Nanobody changes at a hydrophobic site on a bacterial ATP-binding protein

This site on an ATP-binding protein from an Acidobacteriota bacterium mixes phenylalanines and leucines with arginines and acidic residues, spread over helices and loops. A binder has to cover the oily surface while leaving nearby charges either paired or in water. All structures and binding effects here come from computation, not experiment.

Target sequence: MDEHSRGASERTEMATVHLICGLPGAGKTTYATGLQADLNSVLFSLDRWLVTLHGRYSLATVGHEEHTRRVLACRALMWDVAAEFLRRSVDVILDDGFFFRRDRMRHVDFASTAGASARIHFVNTPIRVIRSRLRERNASLPPHNFEIDPETLTGFLGLFETPTEDEGAEMVVTCDPTQLADGRPTGSRKHDGV

Starting nanobody: DVQLVESGGGLVQPGGSLRLSCAASGRTLSDYIMGWFRQAPGKEREFVVAISSEGSTADAVSLEGRFTISRDNAKNTVYLQINSLRPEDTAVYYCASGLETLFLYPHRSSAYAYWGQGTLVTVSS

This is the structural model for those sequences.
Amino acid sequence: MDEHSRGASERTEMATVHLICGLPGAGKTTYATGLQADLNSVLFSLDRWLVTLHGRYSLATVGHEEHTRRVLACRALMWDVAAEFLRRSVDVILDDGFFFRRDRMRHVDFASTAGASARIHFVNTPIRVIRSRLRERNASLPPHNFEIDPETLTGFLGLFETPTEDEGAEMVVTCDPTQLADGRPTGSRKHDGV
Amino acid sequence: DVQLVESGGGLVQPGGSLRLSCAASGRTLSDYIMGWFRQAPGKEREFVVAISSEGSTADAVSLEGRFTISRDNAKNTVYLQINSLRPEDTAVYYCASGLETLFLYPHRSSAYAYWGQGTLVTVSS
Repeated sequence: MDEHSRGASERTEMATVHLICGLPGAGKTTYATGLQADLNSVLFSLDRWLVTLHGRYSLATVGHEEHTRRVLACRALMWDVAAEFLRRSVDVILDDGFFFRRDRMRHVDFASTAGASARIHFVNTPIRVIRSRLRERNASLPPHNFEIDPETLTGFLGLFETPTEDEGAEMVVTCDPTQLADGRPTGSRKHDGV
Repeated sequence: DVQLVESGGGLVQPGGSLRLSCAASGRTLSDYIMGWFRQAPGKEREFVVAISSEGSTADAVSLEGRFTISRDNAKNTVYLQINSLRPEDTAVYYCASGLETLFLYPHRSSAYAYWGQGTLVTVSS
């Protein structure tokens, strides 16, 4: 039933910061790209910005302090730009891994300060699938993402801090990075008015 | 800067236990992942265990759970409890810290920006 198609032509809701979270090899970038296609949003990638700003570099050549300085400066600049999009009702997607609870909660606080809400997208690809991907890469071609063999991944599982509902953000869980939130009621529709 | 000082090393008998401490100064540890590494004579430095700011841990599987890390943020201190000591545990033990927000690979020494001078643990044979 068409209630009256006079339409609210303006987007009136707060913009959202989308934090993409998951283990290495879970498919976070695939998920983030698909999410962007469905939203009026801008996707930010720390690794891409670092390479763009500084060129490719290795930790061995620049050292830990310089690397940390570059990352923190880059994140600060990314947030300054992202906040401008949020104030203009454009969603922001951060594809930074968000492995640790404290980092996620800090970004929830950043979102609140910018007048936005936050949503955590947990790309919960089954660990057996991640291990299979790593094993296959080791058998044919070296992986280019991370130097993690399947046995080493087991050691990191205790350190990964699975997101929980008490972090101050809505949470969306997917087990397949090529699908947006499946049966969970999230806005997976493409945003009109881009 | 963060400065790290280990203590508690010494000579112990096989089967014994030892608790190492790592006191930090300069900055609080609340944003840092903390790790313990060790280096036996003639060997490369190897990962032992790490702990996040929220208390999540990861340890080297080969050490069979004999090494437990804990932290006391009020004292700005990290601990390593070593149980069932064996002669092959003889090593210099190092405390290390890295900025948590950048950190996915706690087993790599290259991920840690600040290191202590080390404390020697000798297990008599």

Numbering is sequential along each chain, not by an antibody scheme. Each variant is made from the best design so far, called the parent, and compared with it.

1. R108F with A113F, both in CDR3, ranks lower than the parent. In the parent, R108 hydrogen-bonds to the backbone of target E147, while A113 lies against target H64 and bonds to it through its own backbone. Phenylalanine cannot replace the arginine's bond and may crowd the histidine, but the variant has no reliable pose, and the changes cannot be judged separately.

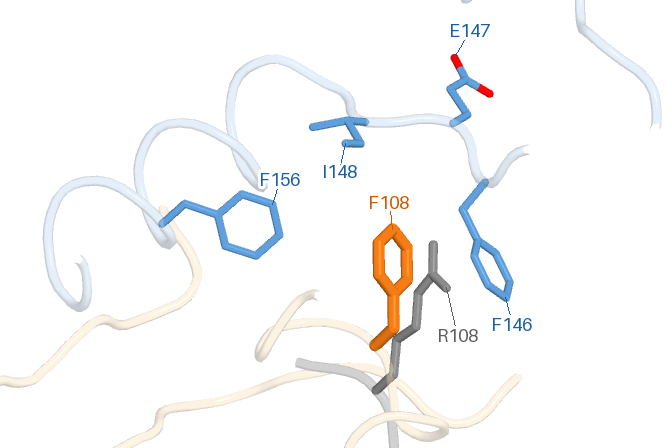
R108F near target F146, E147 and F156, with the old side chain gray, the new one orange and target residues blue. These views use one predicted model apiece and draw its polar contacts as dashes; the text counts only contacts that most of the models share.

2. S52M in CDR2 is predicted to be harmful. The serine sits against target F100 and hydrogen-bonds to target E161. Methionine is longer and lacks the hydroxyl, so it plausibly fits less well, although its placement is uncertain.

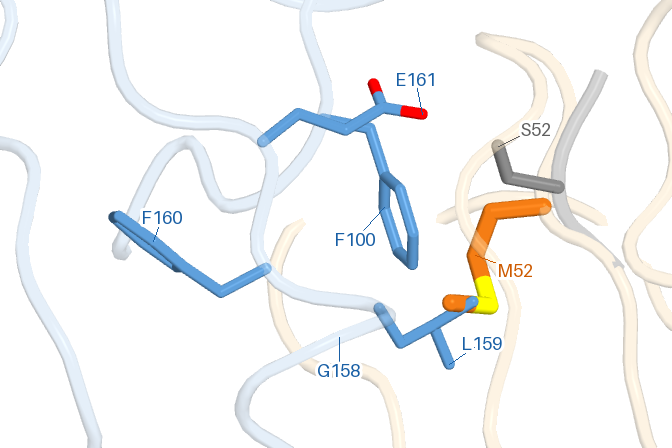
S52M laid onto the parent's pose, near target F100, L159 and E161.

3. With E54R in CDR2, predicted affinity decreases. The glutamate touches target R101 and E161 and forms a salt bridge with target R102. No dependable structure emerges, but reversing the charge probably turns that attraction into repulsion.

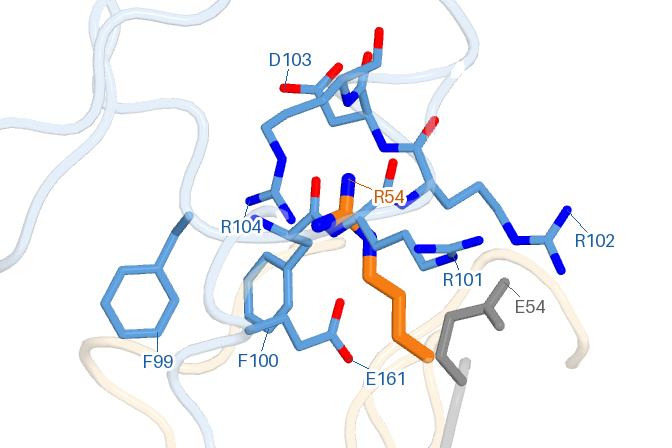
E54R laid onto the parent's pose, near target R101, R102 and E161.

4. T101L in CDR3 is predicted to stabilize the complex, and this variant becomes the parent. Threonine only grazes target R75, D103 and R106, whereas leucine packs against R75, probably using the hydrocarbon stretch of that arginine. Elsewhere, binder Y105 trades target I148 for T152, binder H107 reaches target E151, and binder I33 and T57 lose their interactions with target L159. The gain may therefore not be purely local.

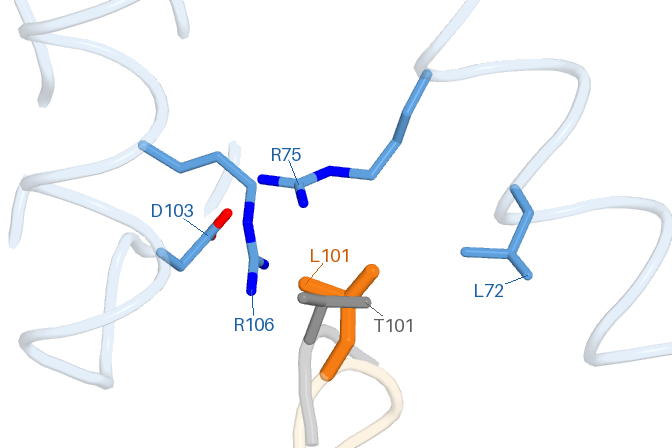
T101L near target L72, R75, D103 and R106.

5. F103P in CDR3 is expected to hurt. The parent's ring rests on target F100 and L159, a good hydrophobic match. Proline offers less surface and restricts the backbone, and either could matter, but the variant cannot be placed with confidence.

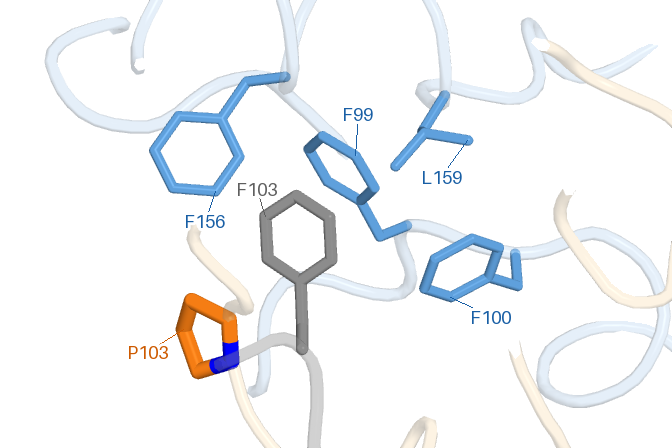
F103P laid onto the parent's pose, near target F99, F100, F156 and L159.

6. E100W in CDR3 ranks lower. The binder's glutamate lies on target F100, close to the like charge of target E161. Tryptophan removes that possible repulsion but may be too bulky for the space, a guess that the uncertain pose cannot confirm.

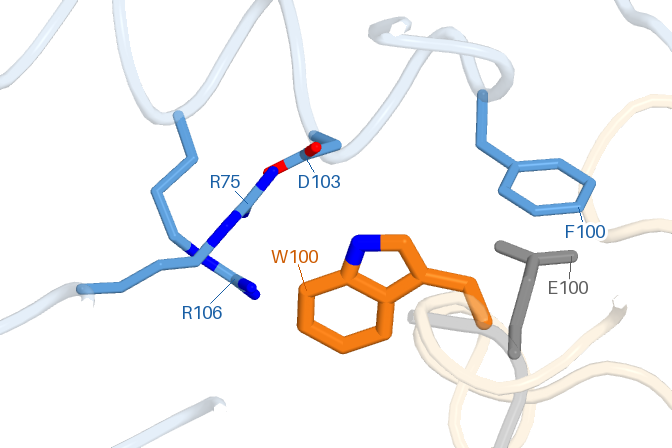
E100W near target R75, F100, D103 and R106.

7. Predicted affinity decreases sharply with L101T and P106A together in CDR3. The first undoes the leucine that meets target R75, and the second removes a rigid ring lying on target F156 and L159. The resulting complex is unresolved. Variant 4 suggests that the reversion costs something, but the proline's share is not isolated.

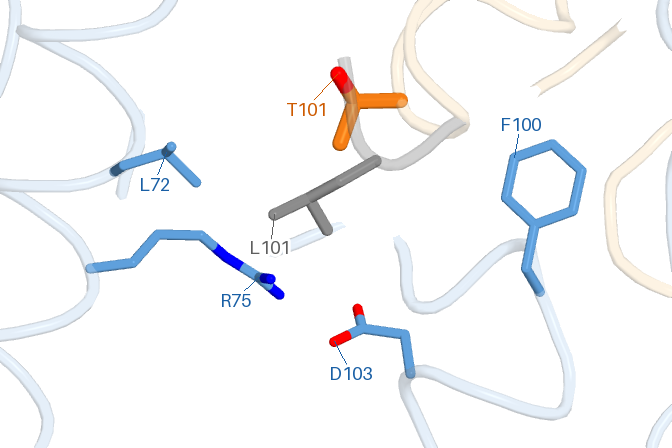
L101T laid onto the parent's pose, near target L72, R75, F100 and D103.

8. T57D in CDR2 is predicted to be harmless, ranking about level with the parent, and is not kept. Either side chain merely brushes target G158 and L159, which probably explains why a new charge is tolerated. Binder E54 gains contact with target R102, to no evident advantage.

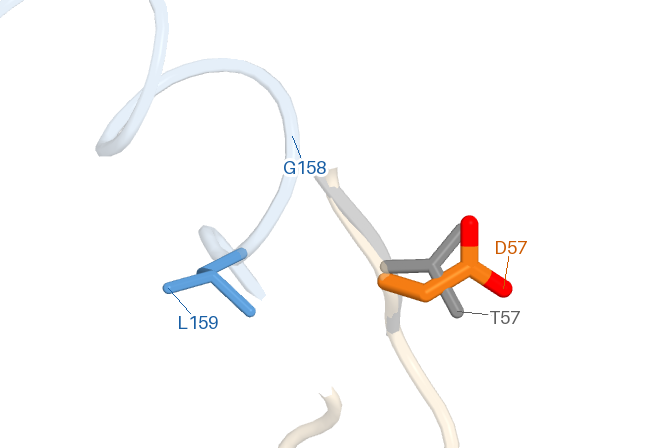
T57D near target G158 and L159.

9. S52F in CDR2 is predicted to destabilize the complex greatly, and no trustworthy pose results. Like methionine, phenylalanine gives up the hydroxyl that bonds to target E161 and adds bulk beside target F100. An aromatic neighbor does not necessarily leave room for another ring.

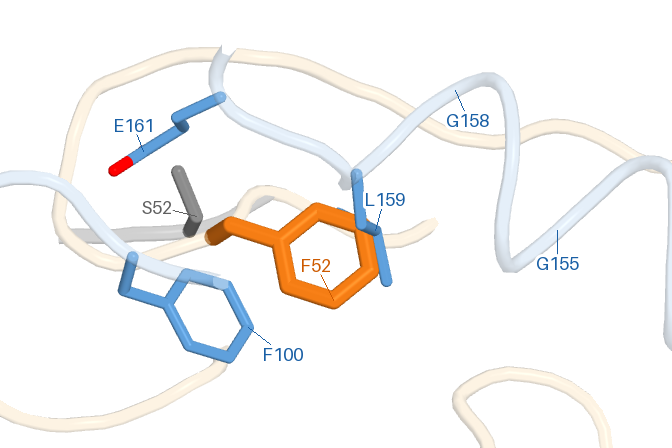
S52F laid onto the parent's pose, near target F100, L159 and E161.

10. G55W in CDR2 ranks far lower. The glycine has no consistent contact with the target and the variant's position is unclear, so contacts do not explain the loss. The loop may need a backbone shape that glycine adopts more easily.

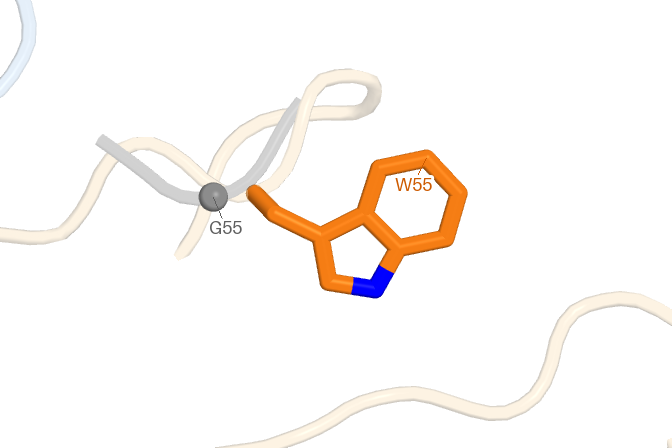
G55W, with no target residue close enough to draw.

11. Y105G in CDR3 is predicted to be helpful and is carried forward. Tyrosine lies against target F146, T152 and F156, while glycine hardly reaches even F156. Meanwhile, binder I33 regains target L159. The lost packing does not explain a gain, but removing the ring or freeing the backbone may let the rest of the binder settle better.

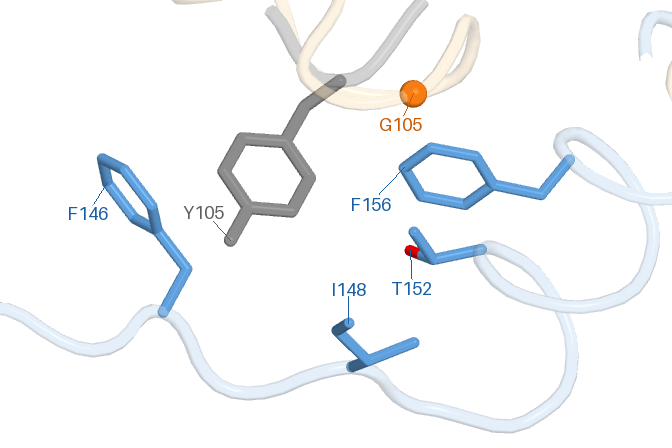
Y105G near target F146, I148, T152 and F156.

12. E54N in CDR2 is expected to hurt badly. Both side chains touch target E161, but the salt bridge between binder D31 and target R106 disappears. Together with E54R, this suggests that negative charge matters near the target's arginines, even when E54 makes no salt bridge of its own, as in this parent.

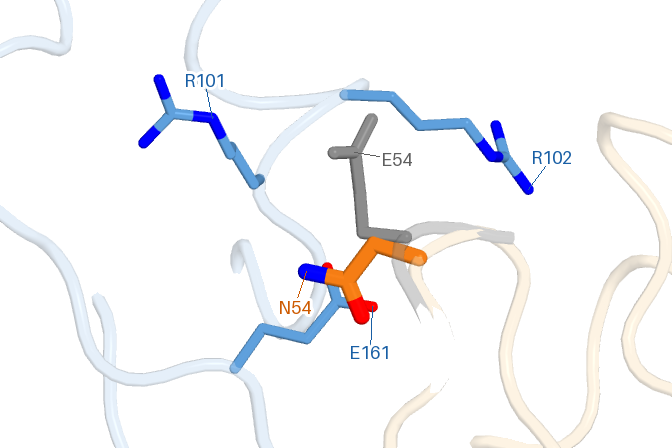
E54N near target R101, R102 and E161.

13. With S30D in CDR1 and S56A in CDR2, predicted affinity increases, and both changes enter the parent. Binder position 30 keeps its backbone hydrogen bond to target R102, and position 56 stays against target L159, so the contacts offer no clear cause. Aspartate may complement the arginine's charge and alanine may suit the leucine, but neither can be credited alone.

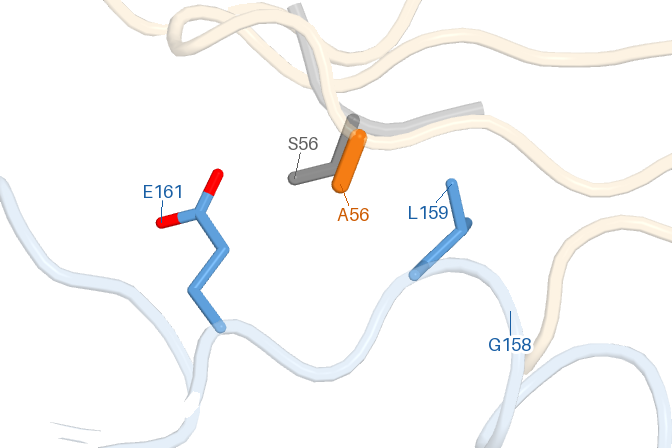
S56A near target G158, L159 and E161.

14. S52T in CDR2 with L101V in CDR3 is predicted to be harmful. T52 keeps the serine's interactions with target F100 and E161 and adds target L159. V101 still meets target R75, and binder A56 gains target E161. These contacts do not account for the decline. Both new side chains branch next to the backbone, and either might fit awkwardly.

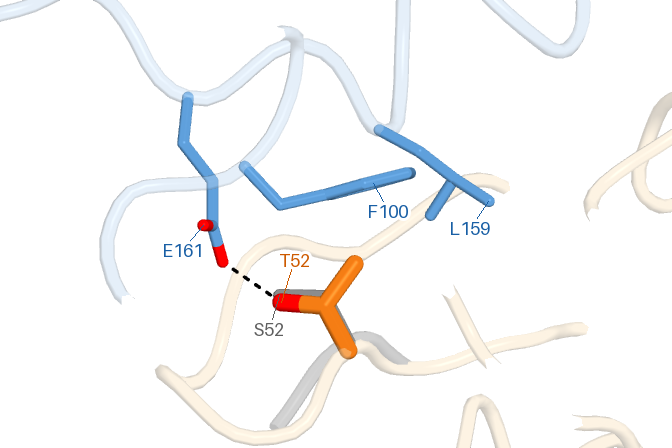
S52T near target F100, L159 and E161.

15. F103P, now made in the current parent's CDR3, ranks about the same and is not adopted. Phenylalanine contacts target F99, F100, F156 and L159. Proline instead meets target L59, H67 and F146, with a backbone hydrogen bond to target T152. Binder E100 moves from target F100 and E161 to target H64 and T68, binder L102 leaves T68, and binder T57 gains a backbone bond to target G158. A different binding arrangement seems to compensate for the missing aromatic ring, and the earlier parent of variant 5 may not have allowed it.

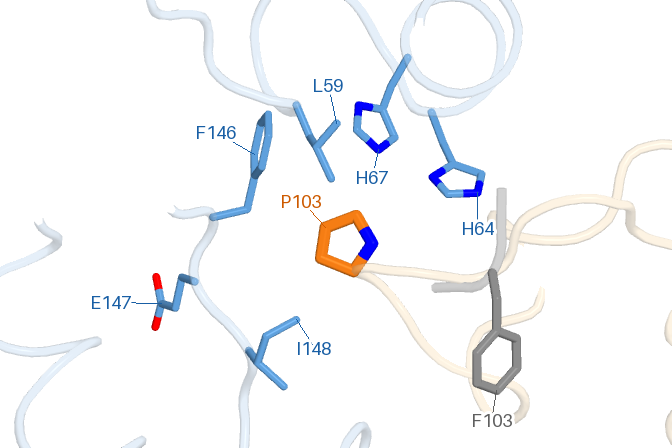
F103P with the parent laid onto the new pose, near target L59, H64, H67 and F146.

16. H107W in CDR3 lowers predicted affinity steeply. Histidine both touches target T152 and hydrogen-bonds to it. Tryptophan spreads across target E151, T152 and G155 without that bond, and binder I33 loses target L159. The wider contact apparently cannot replace a well-fitted polar interaction.

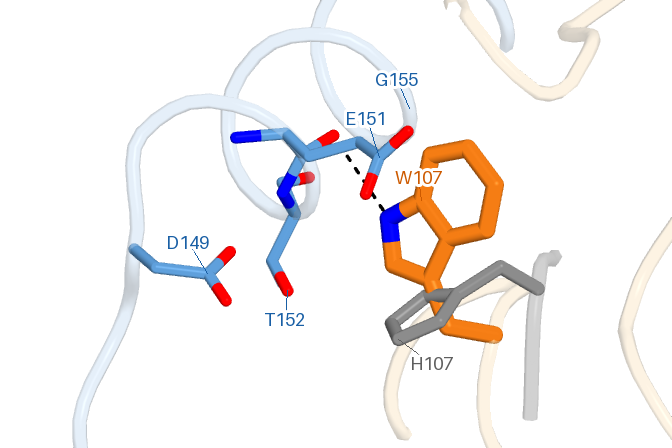
H107W near target D149, E151, T152 and G155.

The best design is variant 13, which carries S30D, S56A, T101L and Y105G. It ranks far higher than the start, and its interface is predicted with confidence.

Final sequence: DVQLVESGGGLVQPGGSLRLSCAASGRTLDDYIMGWFRQAPGKEREFVVAISSEGATADAVSLEGRFTISRDNAKNTVYLQINSLRPEDTAVYYCASGLELLFLGPHRSSAYAYWGQGTLVTVSS

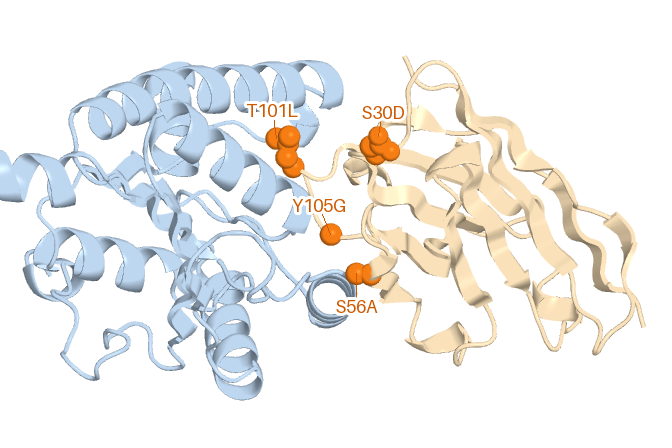
The final complex, with the target pale blue, the binder pale orange and side chains that differ from the start as orange spheres.

The predictions favor a binder with a hydrophobic center and acidic flanks. In CDR3, leucine at 101 suits target R75, while F103 and P106 cover the patch around target F100, F156 and L159. Proline at 103 breaks even only with a rearranged interface. Binder D30, D31 and E54 face the basic region around target R102 and R106, with the clearest evidence for keeping the acid at 54. Hydrogen bonds are best supplied by a small serine at binder position 52, toward target E161, and by histidine at 107, toward target T152.

The predictions disfavor neutralizing or reversing the charge at binder position 54, and adding bulk at 52, 55, 100 or 107. They also prefer glycine to tyrosine at 105, so on this target the fit of the loops appears to matter more than how much surface any one side chain touches.